The starting design is an antibody Fv set against a rhodanese-related sulfurtransferase from Campylobacterales, or possibly one domain of it. All structures and outcomes here are computed, and none comes from an assay.

Target: MNAYPTKDLFREKRKLPIIDIRTEQEWIQTGILEKSHTITFFDEMGNYNIESFLAELHGIIGKGKDNEFMLICRTGSRTGQIANYLAQSGYKPINLAGGIHYVLAQKSYEIVPYKK

Starting design: VH: QVQLVQSGAEVKKPGASVKVSCKASGYTSYYYLLHWVRQAPGQGLEWMGTINANFGYTNYAQKFQGRVSMTRDTSTSTVYMELSSLRYEDTAVYYCARIEYTAGIIGGQHHLDYSVYWGQGTLVTVSS VL: QSVLTQPASVSGSPGQSITISCTGTSSNVLGDDGYSWYQQHPGKAPKLMIYEVSKRPSGVSSRFSGSKSGNTASLTISGLQAEDEADYYCFSEESSGNSVFGGGTKLTVL

Predicted structure:
């Protein structure tokens, strides 16, 4: 499912975890959404390890696939691919269309500095 | 709607430093990225570095690491680029390029727009 | 450090289509997000023509289009007009925080 990260979306879905799948350098450069979970999917070379990503994701949503969660990246492109992949496996991702750039443009959610 | 005005042309000697300013006016976003880009006579565009407005985080091209400093003054909506240890090959027009993101609804659909505003350029001439 | 390679020049006749290539030396984790194209007429600041590989900013003619396959981005200009004669630069933003311009391509309209 794709949804724009508007103030209304964040209010409606306020209990859902937000997973920021970007790289550490990207988090440093822009900051991150307050209370989001920073879990890199693609490294700087575009490589990924699905087993490692799922292990971290399960630490947030549990091992069940029924809990919704939000995915965010720079513009929504990477998380669109990831959301499609996870949905085919029975997960319930919400891709934040327009990514953190949309959030910054709308001021729809608090952005805080990334802490290592 | 955003206008960028840069400081005037400068003539410097080798080994000196130069500080170029880029002031924004008009409607401005609190969040922006600003690149400094230079162009030597007859040459292409060269990226020098970026400053993130929100936290002042900077990234510099490796070529300029140690010689360039980018800072901001939020009270005056001005970003500065300082280049030290000037050489003859630093003779160039220096541009600031400000990236802003805007969101809107067109025809009932959400859009994310990407706007780039350029300053007029600042000629820096390094000569003895 | 990434390098973006463009042809030094391309030419076409009015009404024709041309394509300018931009080939990178390494993968870019940003994928489509990091590629843009700028037009520069002599003596003027550059102008954004394409961002995120294929998106046009407001006010840019639909004659301009962009695409990417692997590490090669392409700018296509259809229905060439005299005012399209300019220098064209690709630009890549990387997740590392590094950015780079291609060497530029001079477009001549014959």
């Amino acid at each position: 499912m794709n949804a724009y990260p508007t103030k209304d979306l964040f209010r409606e879905k306020r209990k859902l975890p937000i997973i920021d799948i970007r790289t550490e350098q990207e988090w440093i450069q822009t900051g991150i959404l307050e209370k989001s979970h920073t879990i890199t999917f693609f490294d700087e070379m575009g490589n990924y390890n699905i087993e490692s990503f799922l292990a971290e994701l399960h630490g947030i949503i549990g091992k069940g696939k029924d809990n919704e969660f939000m995915l965010i990246c720079r513009t929504g492109s990477r998380t669109g691919q990831i959301a499609n992949y996870l949905a085919q496996s029975g997960y319930k991702p919400i891709n934040l269309a327009g990514g953190i750039h949309y959030v910054l443009a709308q001021k729809s959610y608090e952005i805080v500095p990334y802490k290592k | 709607q955003v206008q960028l005005v840069q400081s005037g042309a400068e003539v410097k000697k080798p080994g000196a430093s130069v500080k170029v300013s880029c002031k924004a006016s008009g409607y401005t976003s609190y969040y922006y990225l600003l690149h400094w880009v230079r162009q030597a006579p007859g040459q292409g565009l060269e990226w020098m570095g970026t400053i993130n407005a929100n936290f002042g985080y900077t990234n510099y091209a490796q070529k300029f690491q140690g010689r360039v400093s980018m800072t901001r003054d939020t009270s005056t909506s001005t970003v500065y680029m300082e280049l030290s240890s000037l050489r003859y090959e630093d003779t160039a027009v220096y541009y600031c390029a400000r990236i802003e993101y805007t969101a809107g609804i067109i025809g009932g659909q959400h859009h994310l727009d990407y706007s780039v505003y350029w300053g007029q350029g600042t000629l820096v001439t390094v000569s003895s | 450090q990434s390098v973006l390679t463009q042809p030094a020049s391309v030419s076409g006749s009015p009404g024709q289509s041309i394509t300018i290539s931009c080939t990178g030396t390494s993968s870019n984790v940003l994928g489509d997000d990091g590629y843009s194209w700028y037009q520069q007429h002599p003596g003027k600041a550059p102008k954004l023509m394409i961002y995120e590989v294929s998106k046009r900013p407001s006010g840019v003619s639909s004659r301009f289009s962009g695409s990417k396959s692997g590490n090669t981005a392409s700018l296509t200009i259809s229905g060439l007009q005299a005012e399209d004669e300019a220098d064209y630069y690709c630009f890549s933003e990387e997740s590392s925080g590094n950015s780079v311009f291609g060497g530029g391509t001079k477009l001549t309209v014959l």

Numbering runs sequentially along each chain; residues marked VH or VL are the antibody's, and all others the target's. VH CDR-H3 lies against the helix bearing H101 and Y102, while CDR-H2 covers I28 to T30 and the I111 to P113 loop. VL meets the loops around E44 and R74. Each trial is compared with the reference, the best design so far.

Does VH Y101F bind the target more or less avidly than the starting design?

Prediction: More avidly. In CDR-H3, the tyrosine touches and hydrogen-bonds to target H101. Phenylalanine keeps the contact without the bond, while VH F55 loses I111. Burying a hydroxyl costs it its water, and this bond may not repay that cost. The variant becomes the reference.

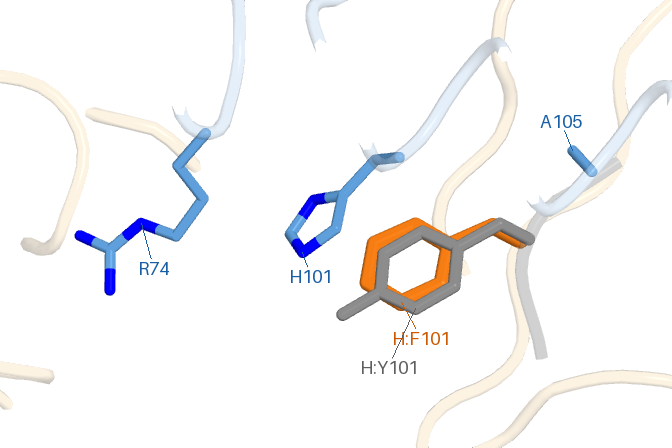
VH Y101F near target R74, H101 and A105, with the old side chain gray, the new one orange and the target's residues blue. Here and below, any dashes link polar atoms that lie close in one sampled model; only those that persist from model to model count as bonds in the text.

What is VH Y30W + VL S96Y likely to do to binding?

Prediction: Likely diminish it. In CDR-H1, tryptophan keeps the tyrosine's contact with K107, adds L104 and I111, and hydrogen-bonds to the L104 backbone. In CDR-L3, the new tyrosine touches Q25 as well as E44. Although VH Y57 loses Q29, the interface mostly grows, so contacts do not explain the decline.

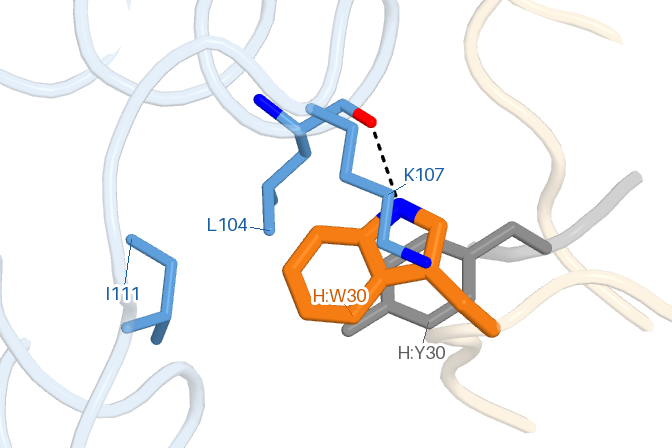
VH Y30W with target L104, K107 and I111.

With VH L112G + VL D32P, is binding increased, decreased or unchanged?

Prediction: Greatly decreased. The CDR-H3 leucine rests against H101 and Y102, while the CDR-L1 aspartate only grazes S77 and Q81. The variant cannot be placed reliably on the target. Glycine removes a hydrophobic side chain and proline restricts the backbone; either could be responsible.

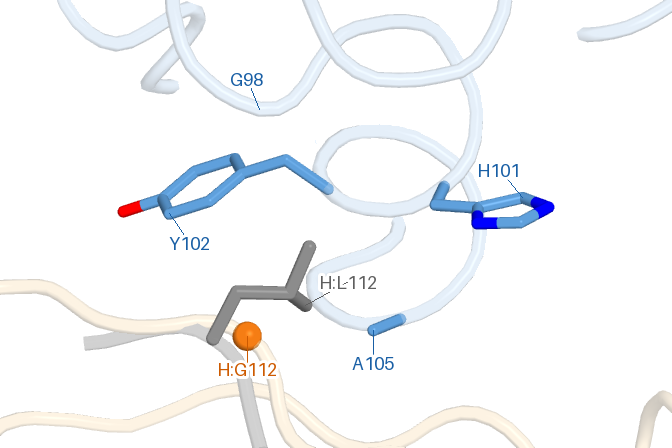
VH L112G with target G98, H101, Y102 and A105.

Would VL E94S hold the target more or less avidly than the reference?

Prediction: Less avidly. Neither residue keeps up any contact with the target from this CDR-L3 position. The glutamate may matter indirectly, through loop shape or charge.

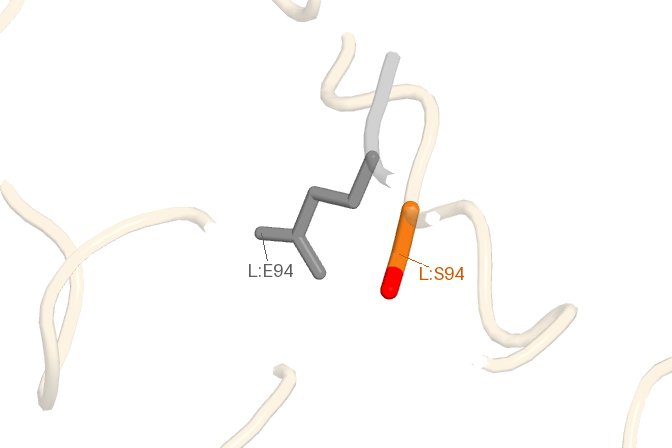
VL E94S, with no target residue near enough to draw.

How is binding likely to respond to VH F55M + VL S96L?

Prediction: It likely weakens. The CDR-H2 phenylalanine lies against V112 and P113, whereas methionine touches T30 instead. The leucine adds Q25 to the serine's E44 contact. VL D33 gains a salt bridge to R78, but the backbone hydrogen bonds from VH A103 to Q106 and VL S95 to T23 disappear. A flat ring may suit the nonpolar patch better, though the substitutions cannot be separated.

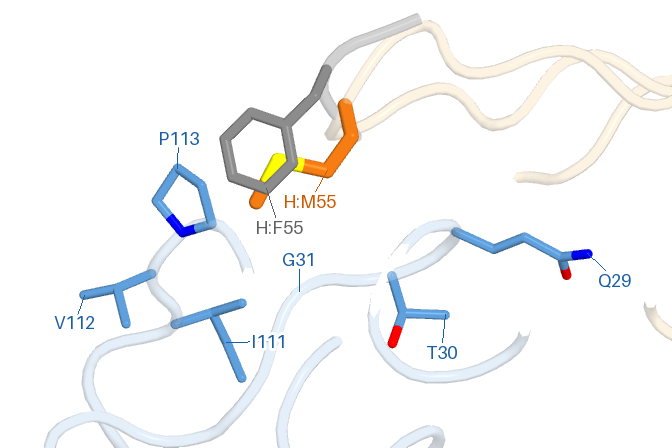
VH F55M with target Q29, T30, G31, I111, V112 and P113.

Classify binding after VH Y30H + VL S96G: increased, decreased or unchanged?

Prediction: Decreased. Histidine only brushes K107, where tyrosine sits against it, and glycine trades the serine's E44 contact for glancing ones with Q25 and E44. VL S95 also leaves E26. Small gains elsewhere apparently do not compensate.

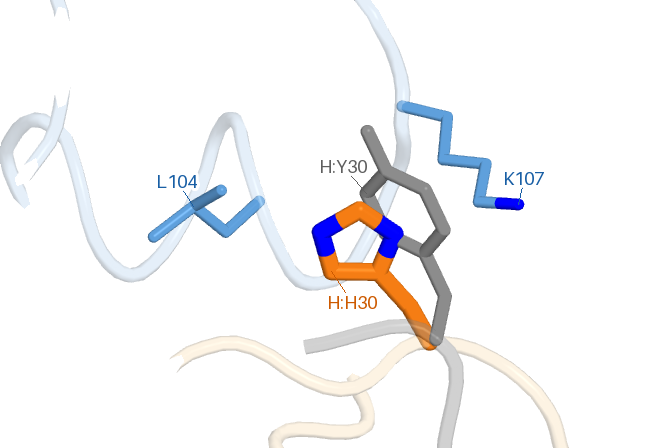
VH Y30H with target L104 and K107.

Is VL S27M + VL S96P a more or less avid binder than the reference?

Prediction: Less avid. The CDR-L1 serine contacts M45, yet the longer methionine only skims E44 and M45. Proline meets Q25 instead of E44, and neighbouring VL S95 loses both E26 and its bond to T23. Proline may be reshaping CDR-L3, though its partner could contribute.

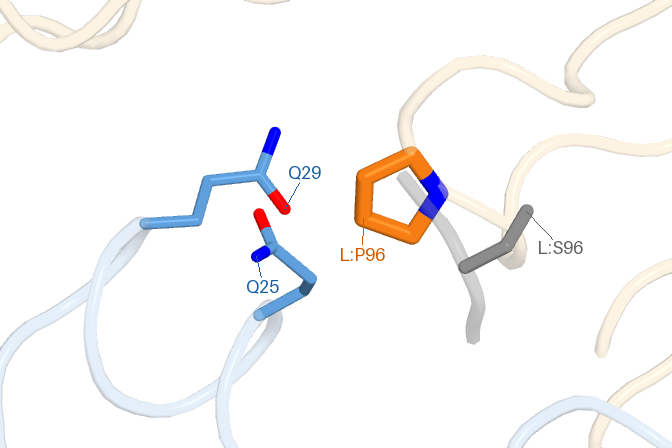
VL S96P with target Q25 and Q29, the old binder laid onto the new pose.

What would you expect VH H110P + VL L30G to do to binding?

Prediction: Likely diminish it sharply. In CDR-H3, proline touches Y4 and Y102 but cannot make the histidine's hydrogen bond to Y102, and VH A103 loses its bond to Q106. In CDR-L1, leucine grazes R78, and glycine grazes R74 and R78. The lost bonds or a looser CDR-L1 could account for the fall.

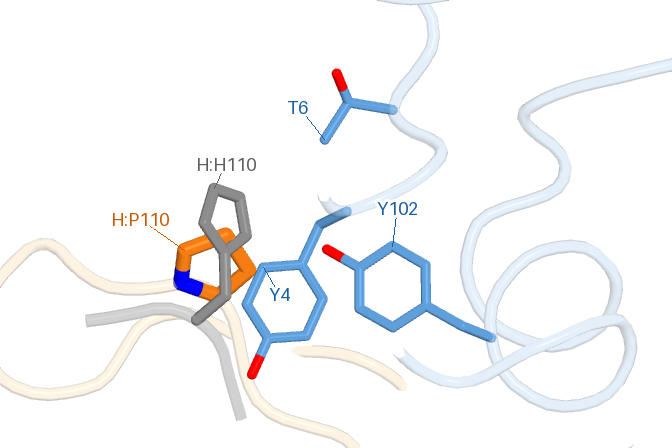
VH H110P with target Y4, T6 and Y102.

Does VH Y30V + VH F101Y leave binding increased, decreased or unchanged?

Prediction: Greatly decreased. Valine scarcely reaches K107, and the restored tyrosine again hydrogen-bonds to target H101. Undoing the first trial probably explains part of the drop, and the diminished K107 contact may add to it.

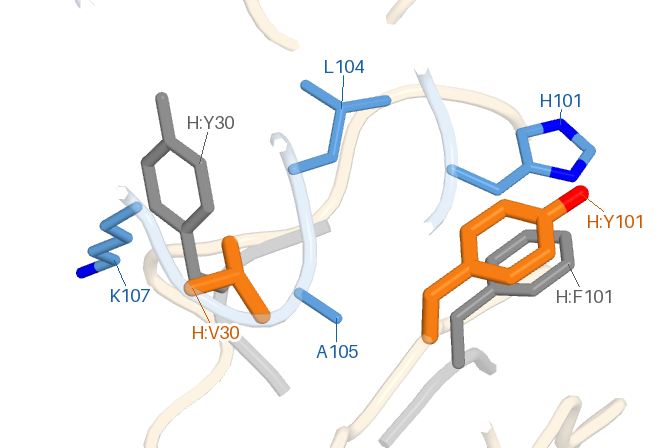
VH F101Y and VH Y30V with target H101, L104, A105 and K107.

Can you say whether VH Y30D + VH Y57V binds more or less avidly than the reference?

Prediction: More avidly. Aspartate keeps the K107 contact and adds a salt bridge, placing a negative charge beside the lysine. In CDR-H2, valine touches I28 and Q29 just as tyrosine does, suggesting that the large ring is dispensable. Either may supply the gain, and both enter the reference.

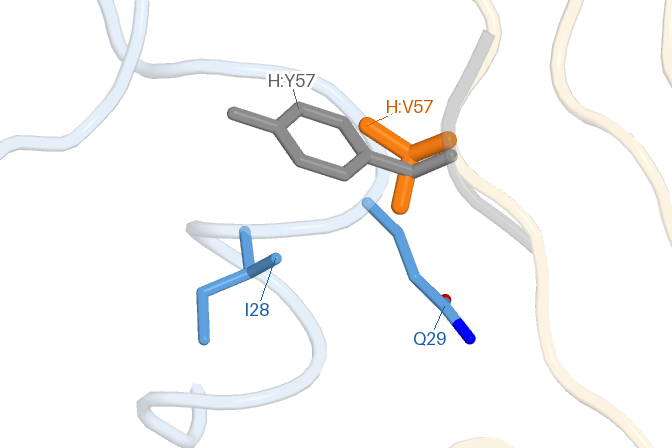
VH Y57V with target I28 and Q29.

What is the likely effect on binding of VH L112V + VL G97S?

Prediction: Likely a large loss. Valine still meets H101 and Y102, while serine gives up the CDR-L3 glycine's faint contacts with Q25 and Q29. VH N54 loses its hydrogen bond to the T30 backbone, and VH Y31 gains one. These shifts hardly explain so large a fall; the shorter valine may fit less snugly, or the loop may need glycine's flexibility.

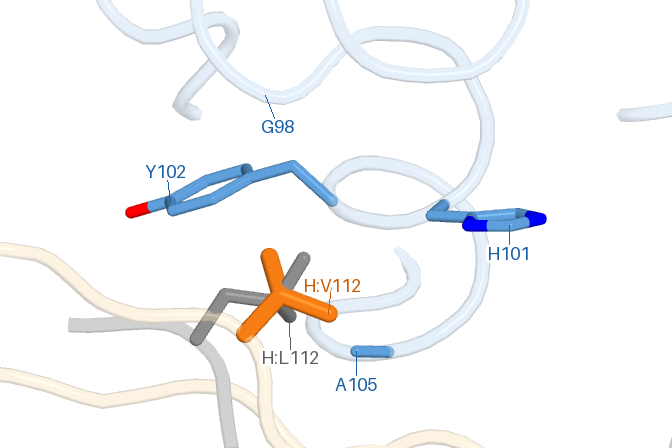
VH L112V with target G98, H101, Y102 and A105.

Under VH N54K + VL S95G, would you call binding increased, decreased or unchanged?

Prediction: Increased. In CDR-H2, lysine gives up the asparagine's bond to the T30 backbone and finds no lasting partner. Glycine loses the serine's E26 contact but keeps the backbone bond to T23, which needs no side chain. VH Y31 now bonds to T30 and VH F101 spreads onto L104 and A105, while VH D30 leaves K107. Similar shifts accompany the previous trial's loss, so they cannot alone explain the gain. This pair joins the reference.

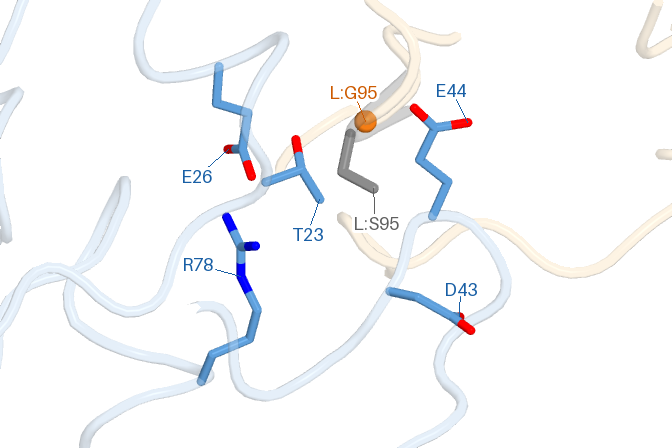
VL S95G with target T23, E26, D43, E44 and R78.

Compared with the reference, does VH T102N + VH H110P bind more or less avidly?

Prediction: More avidly. In CDR-H3, asparagine only skims A105, as threonine does. Proline keeps the Y102 contact but loses Y4 and the hydrogen bond. VL E52 gains a hydrogen bond to target H101, and VH A103 leaves Q106. Proline may steady the loop. Its earlier poor showing could therefore reflect VL L30G or the different background. Both substitutions are carried forward.

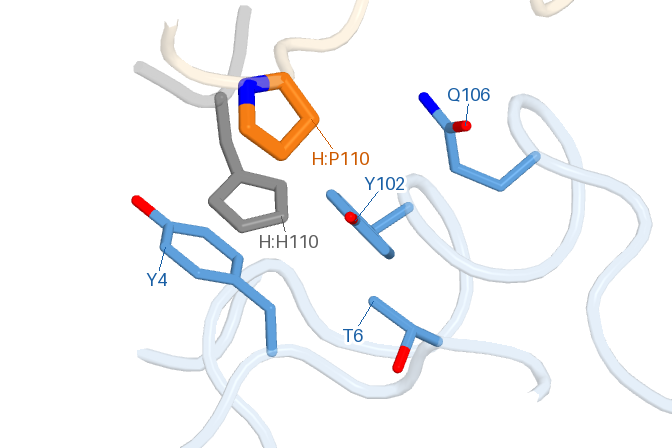
VH H110P with target Y4, T6, Y102 and Q106.

What is VH F55N + VH F101H likely to do to binding?

Prediction: Likely diminish it greatly. Asparagine abandons the phenylalanine's broad contact with T30, G31 and I111 to P113, merely brushing I28 and Q29. Histidine touches and hydrogen-bonds to target H101 but loses L104 and A105. The salt bridge from VH D30 to K107 returns, yet apparently cannot replace the nonpolar contact.

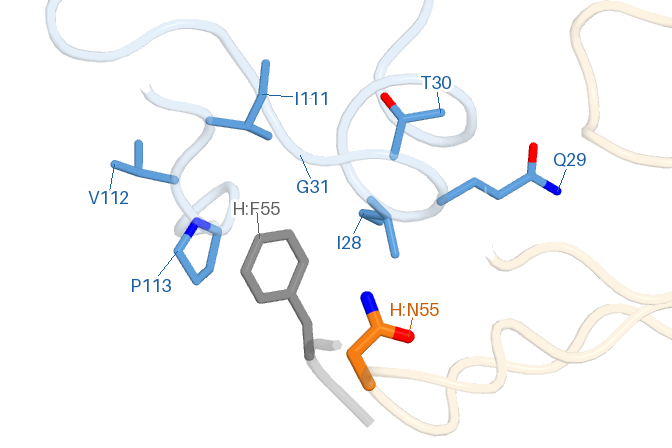
VH F55N with target I28, Q29, T30, G31, I111, V112 and P113.

The best design overall carries VH Y30D + N54K + Y57V + Y101F + T102N + H110P and VL S95G. It is predicted to bind far better than the start, with a confidently modelled interface.

Final design: VH: QVQLVQSGAEVKKPGASVKVSCKASGYTSDYYLLHWVRQAPGQGLEWMGTINAKFGVTNYAQKFQGRVSMTRDTSTSTVYMELSSLRYEDTAVYYCARIEFNAGIIGGQPHLDYSVYWGQGTLVTVSS VL: QSVLTQPASVSGSPGQSITISCTGTSSNVLGDDGYSWYQQHPGKAPKLMIYEVSKRPSGVSSRFSGSKSGNTASLTISGLQAEDEADYYCFSEEGSGNSVFGGGTKLTVL

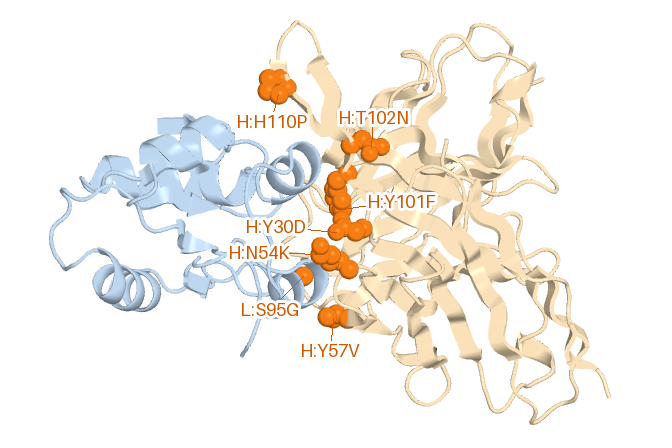
The whole final complex, target pale blue and binder pale orange, with side chains that differ from the start as orange spheres.

So what does this target want? The predictions favor nonpolar side chains from VH: phenylalanine at VH 55 over T30 and I111 to P113, phenylalanine at VH 101 against target H101, L104 and A105, and leucine at VH 112 beside target H101. Valine suffices at VH 57, and proline can serve at VH 110. Of these, only the VH 101 preference rests on a lone substitution.

The favored design also keeps polar anchors. Acidic VL D33 and VL E93 pair with R74, VH Y31 and VH N52 bond to the backbone of T30 and Q29, and VL V29 and VL G95 use their own backbones to hold E44 and T23. Aspartate is acceptable at VH 30, though its salt bridge is absent from the final model.

The predictions discourage replacing VL E94 with serine and, less certainly because the substitutions come in pairs, shrinking VH L112, making VH F55 polar or disturbing VL S96 and VL G97. They also caution against chasing hydrogen bonds: at VH 101, every variant whose side chain bonds to target H101 is predicted to bind less well than its phenylalanine counterpart.